A binder for this site has to cover oily and charged chemistry side by side: phenylalanines project from the target's loops, while glutamates line the neighbouring strands. The target is the cell wall-active antibiotics response LiaF-like C-terminal domain-containing protein of Streptococcus oralis, and the sequence used may be just one domain of it.

Target sequence: MEVAFGDAKIYYDNAEMLGDFATLNIEVAFGNATVYVPQHWRVDLKVETSFGAAKADAPVAPTSKTLIIRGEVAFGKLGVVYVK

The starting design, a 93-residue minibinder: SYIEAMRLRREIVAYARQVRVLKKAQDENGSLSKGDVRTVKRTYSQVMDAMDDVADFAKRVPNDDGLAGKASPLKDALELLRDALEALLAANN

Here is the predicted structure of the unmutated complex.
Amino acid sequence: MEVAFGDAKIYYDNAEMLGDFATLNIEVAFGNATVYVPQHWRVDLKVETSFGAAKADAPVAPTSKTLIIRGEVAFGKLGVVYVK
Amino acid sequence: SYIEAMRLRREIVAYARQVRVLKKAQDENGSLSKGDVRTVKRTYSQVMDAMDDVADFAKRVPNDDGLAGKASPLKDALELLRDALEALLAANN
Repeated sequence: MEVAFGDAKIYYDNAEMLGDFATLNIEVAFGNATVYVPQHWRVDLKVETSFGAAKADAPVAPTSKTLIIRGEVAFGKLGVVYVK
Repeated sequence: SYIEAMRLRREIVAYARQVRVLKKAQDENGSLSKGDVRTVKRTYSQVMDAMDDVADFAKRVPNDDGLAGKASPLKDALELLRDALEALLAANN
């Protein structure tokens, strides 16, 4: 997924992960991206930043489900928010 | 036109990728090679030219049509690129 300009929201709040791992590839050129995940998921941020930032809050509870977020952030932010 | 806006968007995204590569090289090596400094200077000129193109595009887009909203993000992005390229030049004078 590429966010060239503006803000994007990506919702996994009603998703089920069939295996133990899933990967989101995201590239943010100019703007912000927010990824909403269930509280029973762990997020592994493997995002390179240049003039921006990427941050995920700590998981709410231990889990075997991991979302791996890879990619790049040039000018902007990538955030992960646990919902529910 | 719509085609011109899409061309400008693609150019600006390409400049962002170039600046990211140059920034990574600066961070890893502490400085840029002479070839990379020439690339920074060339990219800076291209960004400044693109600013003129966006300004001309904005003059042709009516404010009440929603197309005016397409020019402002392009201008904002080019200003970020300009500032980043100026910082790279300053670090490698």

Helices 1 and 3 of the binder face the target's Phe5, Phe30, Phe51 and Phe75, and helix 1 also reaches its Glu2, Glu27, Glu48 and Glu72. All structures and binding effects here are model predictions, so experiments might show otherwise. Every mutation is in the binder, and each variant is built on and compared with the current lead, initially the starting design.

Q: Arg17 forms salt bridges with target Glu2 and Glu27, and Ala77 rests against target Phe5 and Phe30. What happens on changing arginine 17 to glutamine and alanine 77 to valine?

A: Predicted affinity falls, and the starting design stays. No reliable pose emerges. Lost charge pairing or crowding by the branched valine could be responsible.

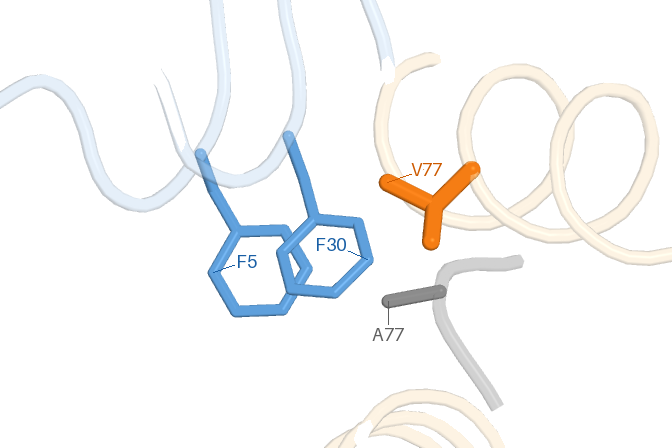
Alanine 77 to valine near target Phe5 and Phe30, with the old side chain gray, the new one orange and target residues blue. Dashes in these pictures mark polar contacts in a single prediction; the text goes by what most predictions agree on, which may be fewer bonds.

Q: What about alanine 77 to leucine alone, at the same spot against target Phe5 and Phe30?

A: This lowers predicted affinity and is set aside. The binder's placement is uncertain, but a plausible reading is that these rings leave room for little more than a methyl group.

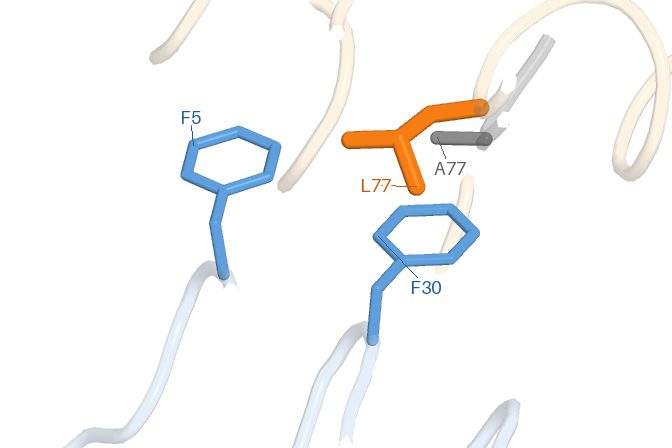
Alanine 77 to leucine beside target Phe5 and Phe30.

Q: Lys24 pairs with target Glu48, and Leu74 touches target Phe5. What follows from lysine 24 to glutamate with leucine 74 to arginine?

A: Predicted affinity falls, so neither is kept. There is no dependable complex to inspect. One mutation would put like charges together and the other a charge against an oily ring, and either might hurt.

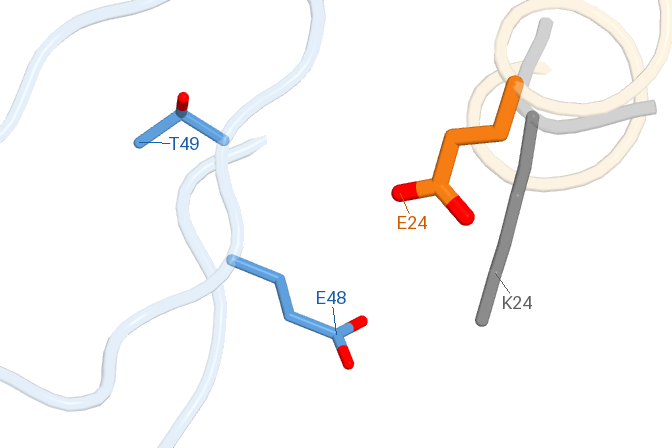
Lysine 24 to glutamate near target Glu48 and Thr49.

Q: Suppose the only mutation is arginine 17 to tryptophan, replacing the partner of target Glu2 and Glu27. How does the design fare?

A: Predicted affinity rises, making this the current lead. Trp17 hydrogen-bonds to target Glu2 and lies across Glu27, Val28, Ala29 and Ala74. Elsewhere, binder Ala16 gains contact with target Phe75, and binder Arg20 pairs with target Glu48. The broad indole probably repays the lost salt bridges by covering more surface while still donating a hydrogen bond.

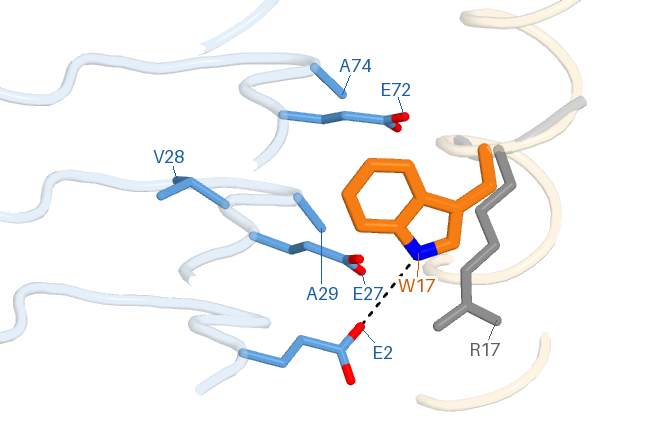
Arginine 17 to tryptophan among target Glu2, Glu27, Val28, Ala29, Glu72 and Ala74.

Q: Arg9 leans on target Phe5, and Leu80 on target Phe30 and Phe75. What comes of arginine 9 to methionine plus leucine 80 to proline?

A: The pair lowers predicted affinity and is dropped. No trustworthy pose is found. Proline lacks a backbone NH and may distort helix 3, though the methionine could contribute too.

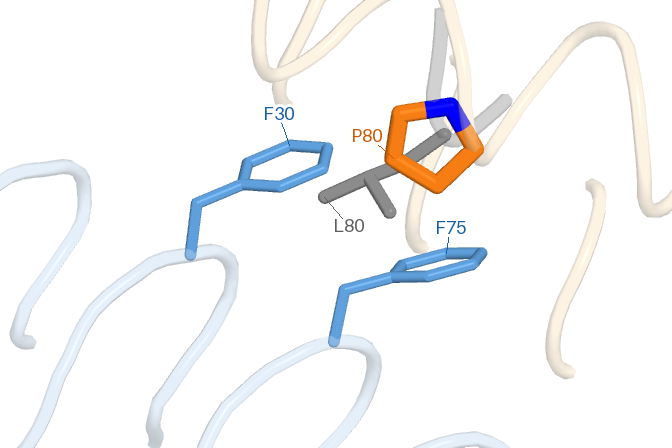
Leucine 80 to proline beside target Phe30 and Phe75.

Q: Ala84 sits against target Phe51 and Phe75. What does alanine 84 to glutamate do?

A: Predicted affinity falls, and alanine stays. The binding geometry is unresolved, but burying a larger, charged group among aromatic rings is likely to be costly.

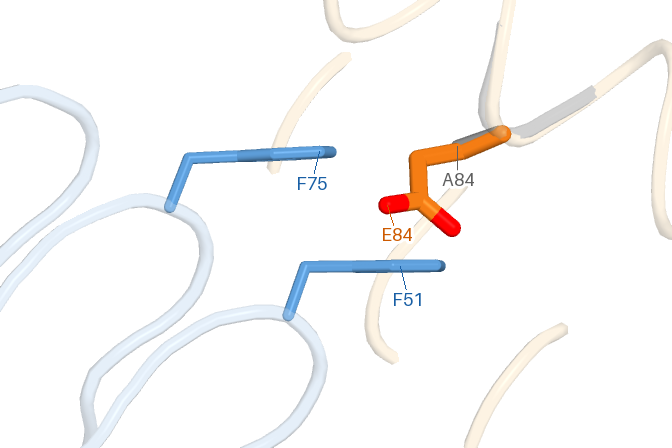
Alanine 84 to glutamate, overlaid on the earlier design's pose, with target Phe51 and Phe75.

Q: Arg20 pairs with target Glu48 and Glu72 and touches Ser50, while Lys23 lies against target Phe51. What is the effect of arginine 20 to histidine with lysine 23 to valine?

A: Predicted affinity rises, and both enter the current lead. His20 hydrogen-bonds to target Ser50 and Glu72 and fits against Thr49 and Ala74, while Val23 meets target Ser50 and Phe51. Binder Lys24 gains a salt bridge to target Glu72, although Ile12 loses target Phe5 and Val19 loses target Phe51. Histidine's compact polar fit may explain the gain, but this variant cannot divide the credit.

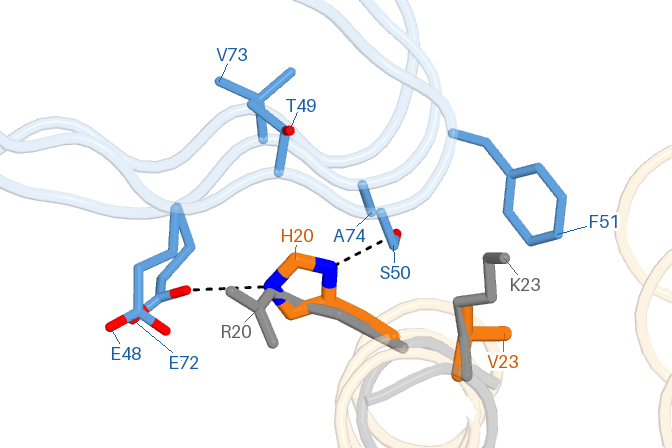
Arginine 20 to histidine and lysine 23 to valine near target Thr49, Ser50, Phe51, Glu72 and Ala74.

Q: Ile12 now touches target Phe30, and Val23 touches target Ser50 and Phe51. How do isoleucine 12 to leucine and valine 23 to arginine fare together?

A: They raise predicted affinity and are carried forward. Leu12 contacts target Phe5 instead of Phe30, and Arg23 keeps valine's partners. Binder Val19 regains target Phe51, while Leu74 loses target Phe5. Both new residues suit helices better than the beta-branched ones they replace, which may help, though neither is tested alone.

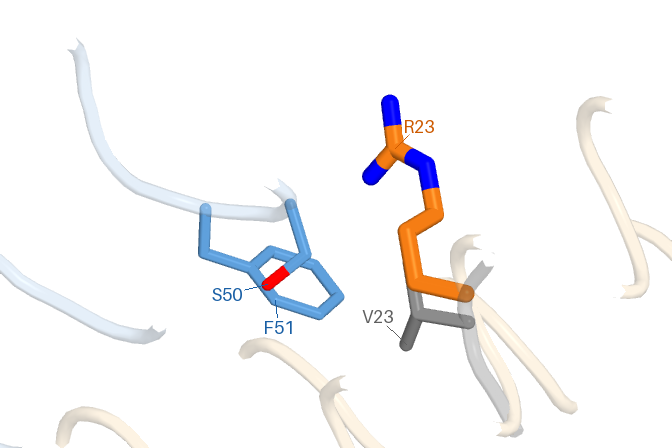
Valine 23 to arginine beside target Ser50 and Phe51.

Q: His20 hydrogen-bonds to target Ser50 and Glu72, whereas Asp52, in helix 2, has no lasting target contact. What happens with histidine 20 to arginine and aspartate 52 to serine?

A: Predicted affinity falls sharply, and the current lead stands. Arg20 forms salt bridges with target Glu48 and Glu72 but lacks histidine's hydrogen bond to Ser50 and its contacts with Thr49 and Ala74. Binder Arg23 loses target Ser50, and Lys24 loses target Glu72. Ser52 stays out of the interface, so position 20 is the likelier cause.

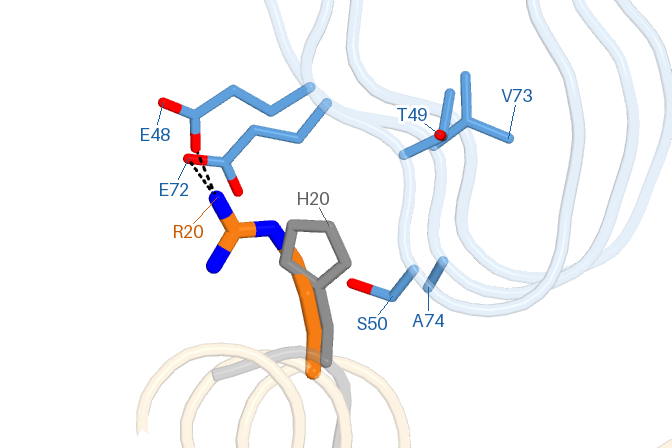
Histidine 20 to arginine near target Glu48, Thr49, Ser50, Glu72 and Ala74.

Q: Trp17 hydrogen-bonds to target Glu2 and covers Glu27, Val28, Ala29, Glu72 and Ala74. What does tryptophan 17 to arginine do in this setting?

A: It lowers predicted affinity, so tryptophan remains. The salt bridges to target Glu2 and Glu27 return, but the broad packing disappears. Covering this patch seems to be worth more than matching its charge.

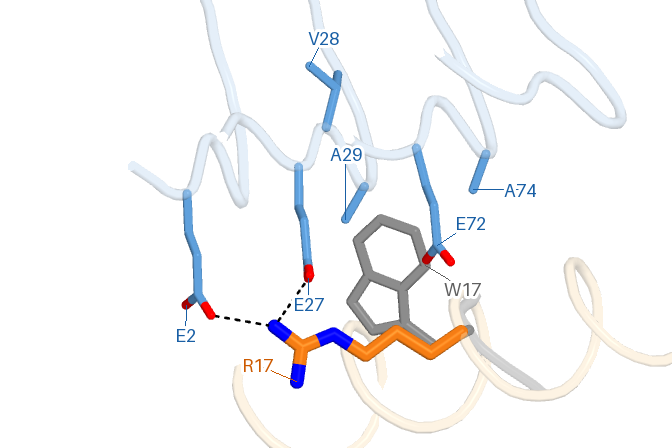
Tryptophan 17 to arginine among target Glu2, Glu27, Val28, Ala29, Glu72 and Ala74.

Q: Arg9 lies on target Phe5, and His20 sits among target Thr49, Ser50, Glu72 and Ala74. What results from arginine 9 to lysine with histidine 20 to arginine?

A: A steep fall in predicted affinity rules out the pair. Lys9 still touches target Phe5, and Arg20 touches target Ser50 and pairs with Glu72. Again binder Arg23 loses target Ser50, and Lys24 loses target Glu72. The repeated pattern suggests that Arg20 disrupts the local polar network, although a cost from Lys9 cannot be excluded.

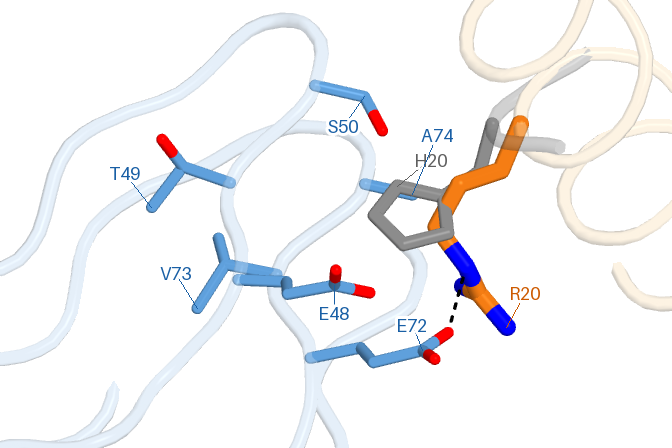
Histidine 20 to arginine beside target Thr49, Ser50, Glu72 and Ala74.

Q: In helix 3, Pro73 only grazes target Phe5, and Asp83 makes no persistent target contact. What about proline 73 to leucine with aspartate 83 to serine?

A: Predicted affinity is essentially unchanged, and neither is adopted. Leu73 just brushes the same ring and Ser83 finds no regular partner, as might be expected of peripheral positions.

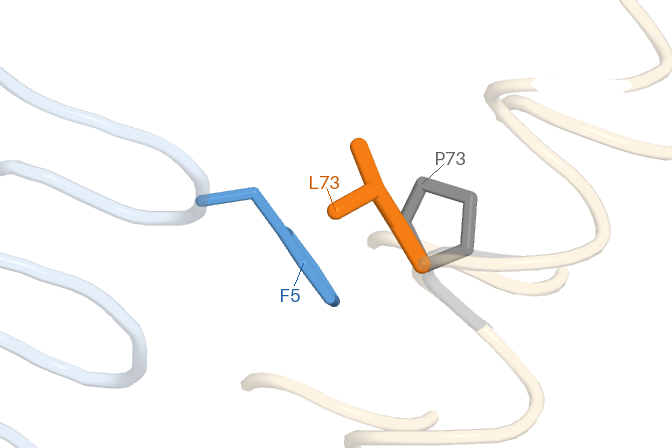
Proline 73 to leucine near target Phe5.

Q: How does proline 73 to leucine fare alone, at the fringe of target Phe5?

A: Predicted affinity holds about level, leaving the current lead in place. Contact remains marginal, and the result suggests that the previous pair hides no large opposing effects.

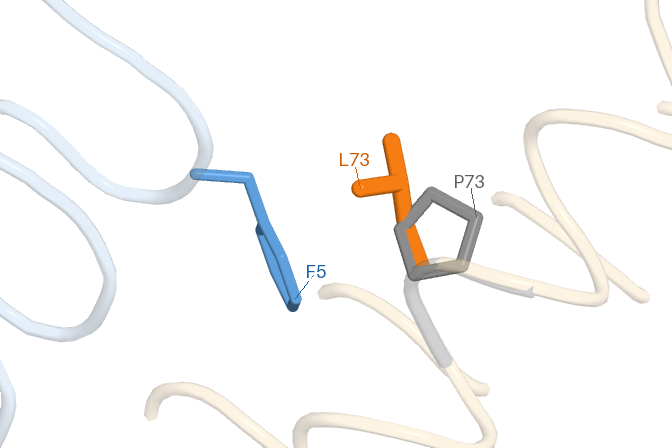
Proline 73 to leucine, with target Phe5 alongside.

Q: Arg9 rests against target Phe5. What follows from arginine 9 to isoleucine?

A: Predicted affinity falls, so arginine is retained. Ile9 still meets that ring, but binder Trp17 loses its hydrogen bond to target Glu2. That loss may matter, though the contacts do not show how the mutation causes it.

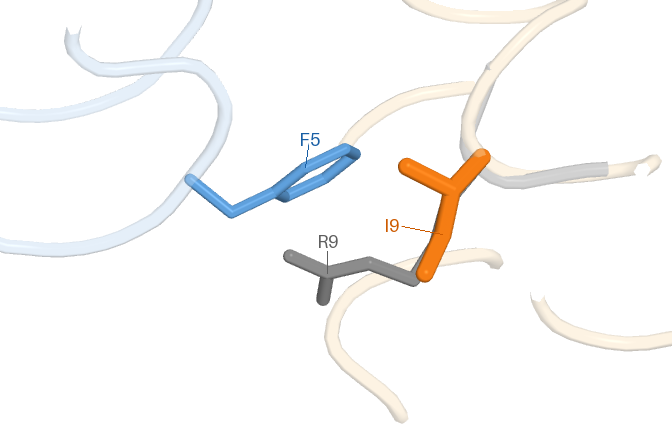
Arginine 9 to isoleucine beside target Phe5.

Q: His20 touches target Thr49 and Ala74 and hydrogen-bonds to Ser50 and Glu72. What is the effect of histidine 20 to valine?

A: The mutation lowers predicted affinity and is discarded. Val20 touches target Ser50 and Ala74 without hydrogen bonding. Binder Arg23 loses target Ser50, while Leu74 regains target Phe5. This single change shows that histidine matters in the model, probably through its shape and polar ring nitrogens together.

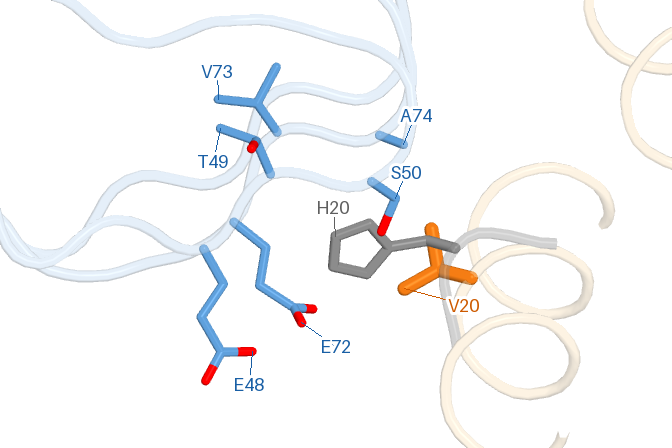
Histidine 20 to valine near target Thr49, Ser50, Glu72 and Ala74.

Q: Arg23 lies along target Ser50 and Phe51. What does arginine 23 to lysine do?

A: Predicted affinity scarcely moves, and arginine stays. Lys23 makes the same contacts, so either long, basic side chain appears to serve.

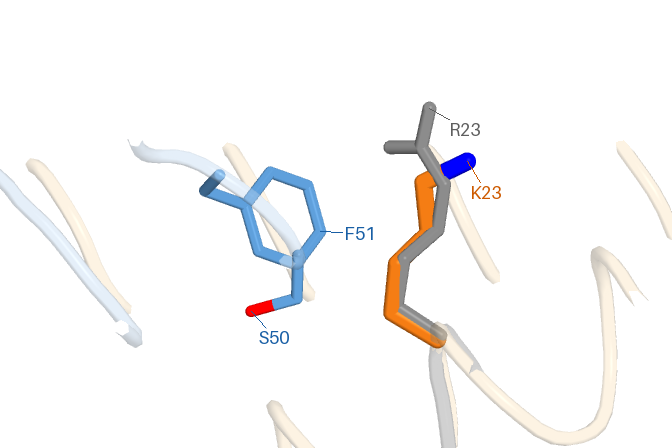
Arginine 23 to lysine beside target Ser50 and Phe51.

Q: With His20 bonded to target Ser50 and Glu72, and Arg23 against target Ser50 and Phe51, what comes of histidine 20 to alanine plus arginine 23 to phenylalanine?

A: Predicted affinity falls a long way, and both are rejected. The binder cannot be placed with confidence. Alanine cannot supply histidine's hydrogen bonds, and the new phenylalanine might crowd target Phe51, but their shares are unknown.

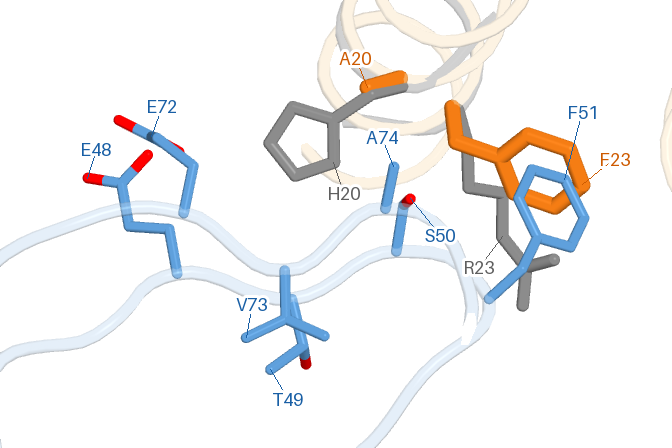
Histidine 20 to alanine and arginine 23 to phenylalanine, overlaid on the earlier design's pose, near target Ser50, Phe51 and Glu72.

Q: Leu80 contacts target Phe75. What happens on changing leucine 80 to phenylalanine?

A: There is a large fall in predicted affinity, so leucine is kept. No convincing pose is available to explain it. The rigid ring may simply not fit among the target's phenylalanines.

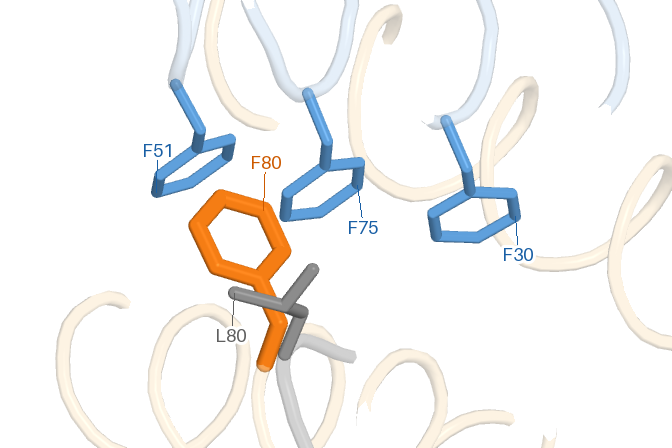
Leucine 80 to phenylalanine, overlaid on the earlier design's pose, with target Phe30, Phe51 and Phe75.

Q: Trp17 spans target Glu27, Val28, Ala29, Glu72 and Ala74 and hydrogen-bonds to Glu2. How does tryptophan 17 to histidine fare?

A: Predicted affinity falls steeply, and the current lead is unchanged. His17 touches and hydrogen-bonds to target Glu72 alone. Binder His20 loses its hydrogen bond to that glutamate and its contact with target Ala74, and Lys24 loses its salt bridge to target Glu48, although Leu12 gains target Phe30. The smaller ring seems both to uncover the patch and to compete with His20.

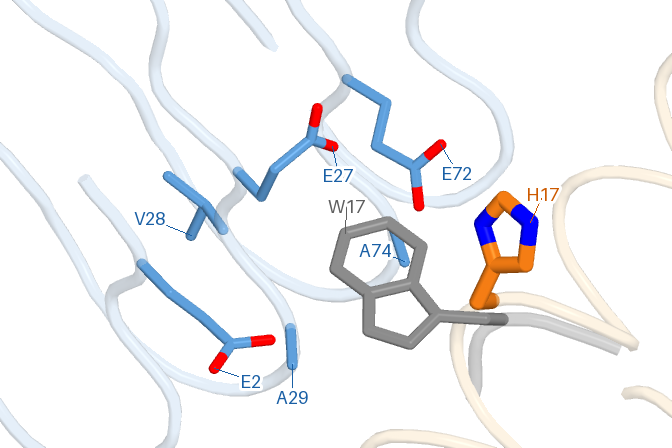
Tryptophan 17 to histidine among target Glu2, Glu27, Val28, Ala29, Glu72 and Ala74.

The best design overall carries isoleucine 12 to leucine, arginine 17 to tryptophan, arginine 20 to histidine and lysine 23 to arginine, the last by way of valine. Its predicted affinity is far above that of the start, and its interface is modelled with confidence.

Final sequence: SYIEAMRLRRELVAYAWQVHVLRKAQDENGSLSKGDVRTVKRTYSQVMDAMDDVADFAKRVPNDDGLAGKASPLKDALELLRDALEALLAANN

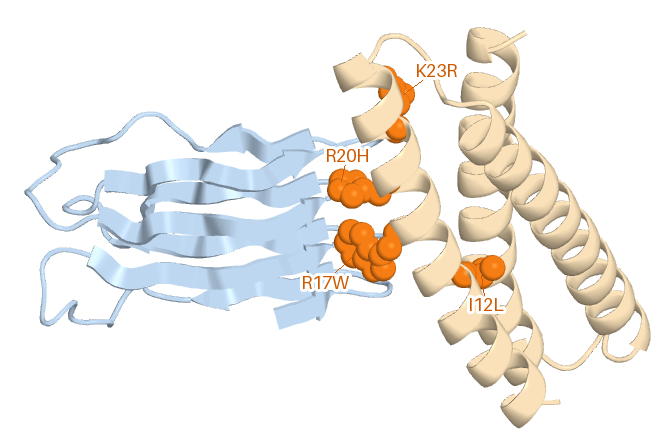
The final complex, with the target pale blue, the binder pale orange and side chains that differ from the start as orange spheres.

Over the target's acidic strands, the predictions favor rings that both pack and hydrogen-bond: tryptophan at binder position 17, reaching target Glu2, and histidine at 20, engaging target Ser50 and Glu72. Designs with arginine at either place fare worse despite its complementary charge, as do those with histidine at 17 or valine at 20. Binder Lys24 supplies salt bridges to target Glu48 and Glu72, position 23 accepts arginine or lysine, and position 9 prefers arginine to isoleucine.

Against the target's phenylalanine loops, the favored binder surface is largely aliphatic: Leu12, Val13, Ala16 and Val19 in helix 1, and Ala77, Leu80, Leu81 and Ala84 in helix 3. Positions 73 and 83 appear tolerant of the changes tried. The predictions favor keeping alanine at 77 and 84 and leucine at 80, while avoiding extra bulk at 77, glutamate at 84, and phenylalanine or probably proline at 80.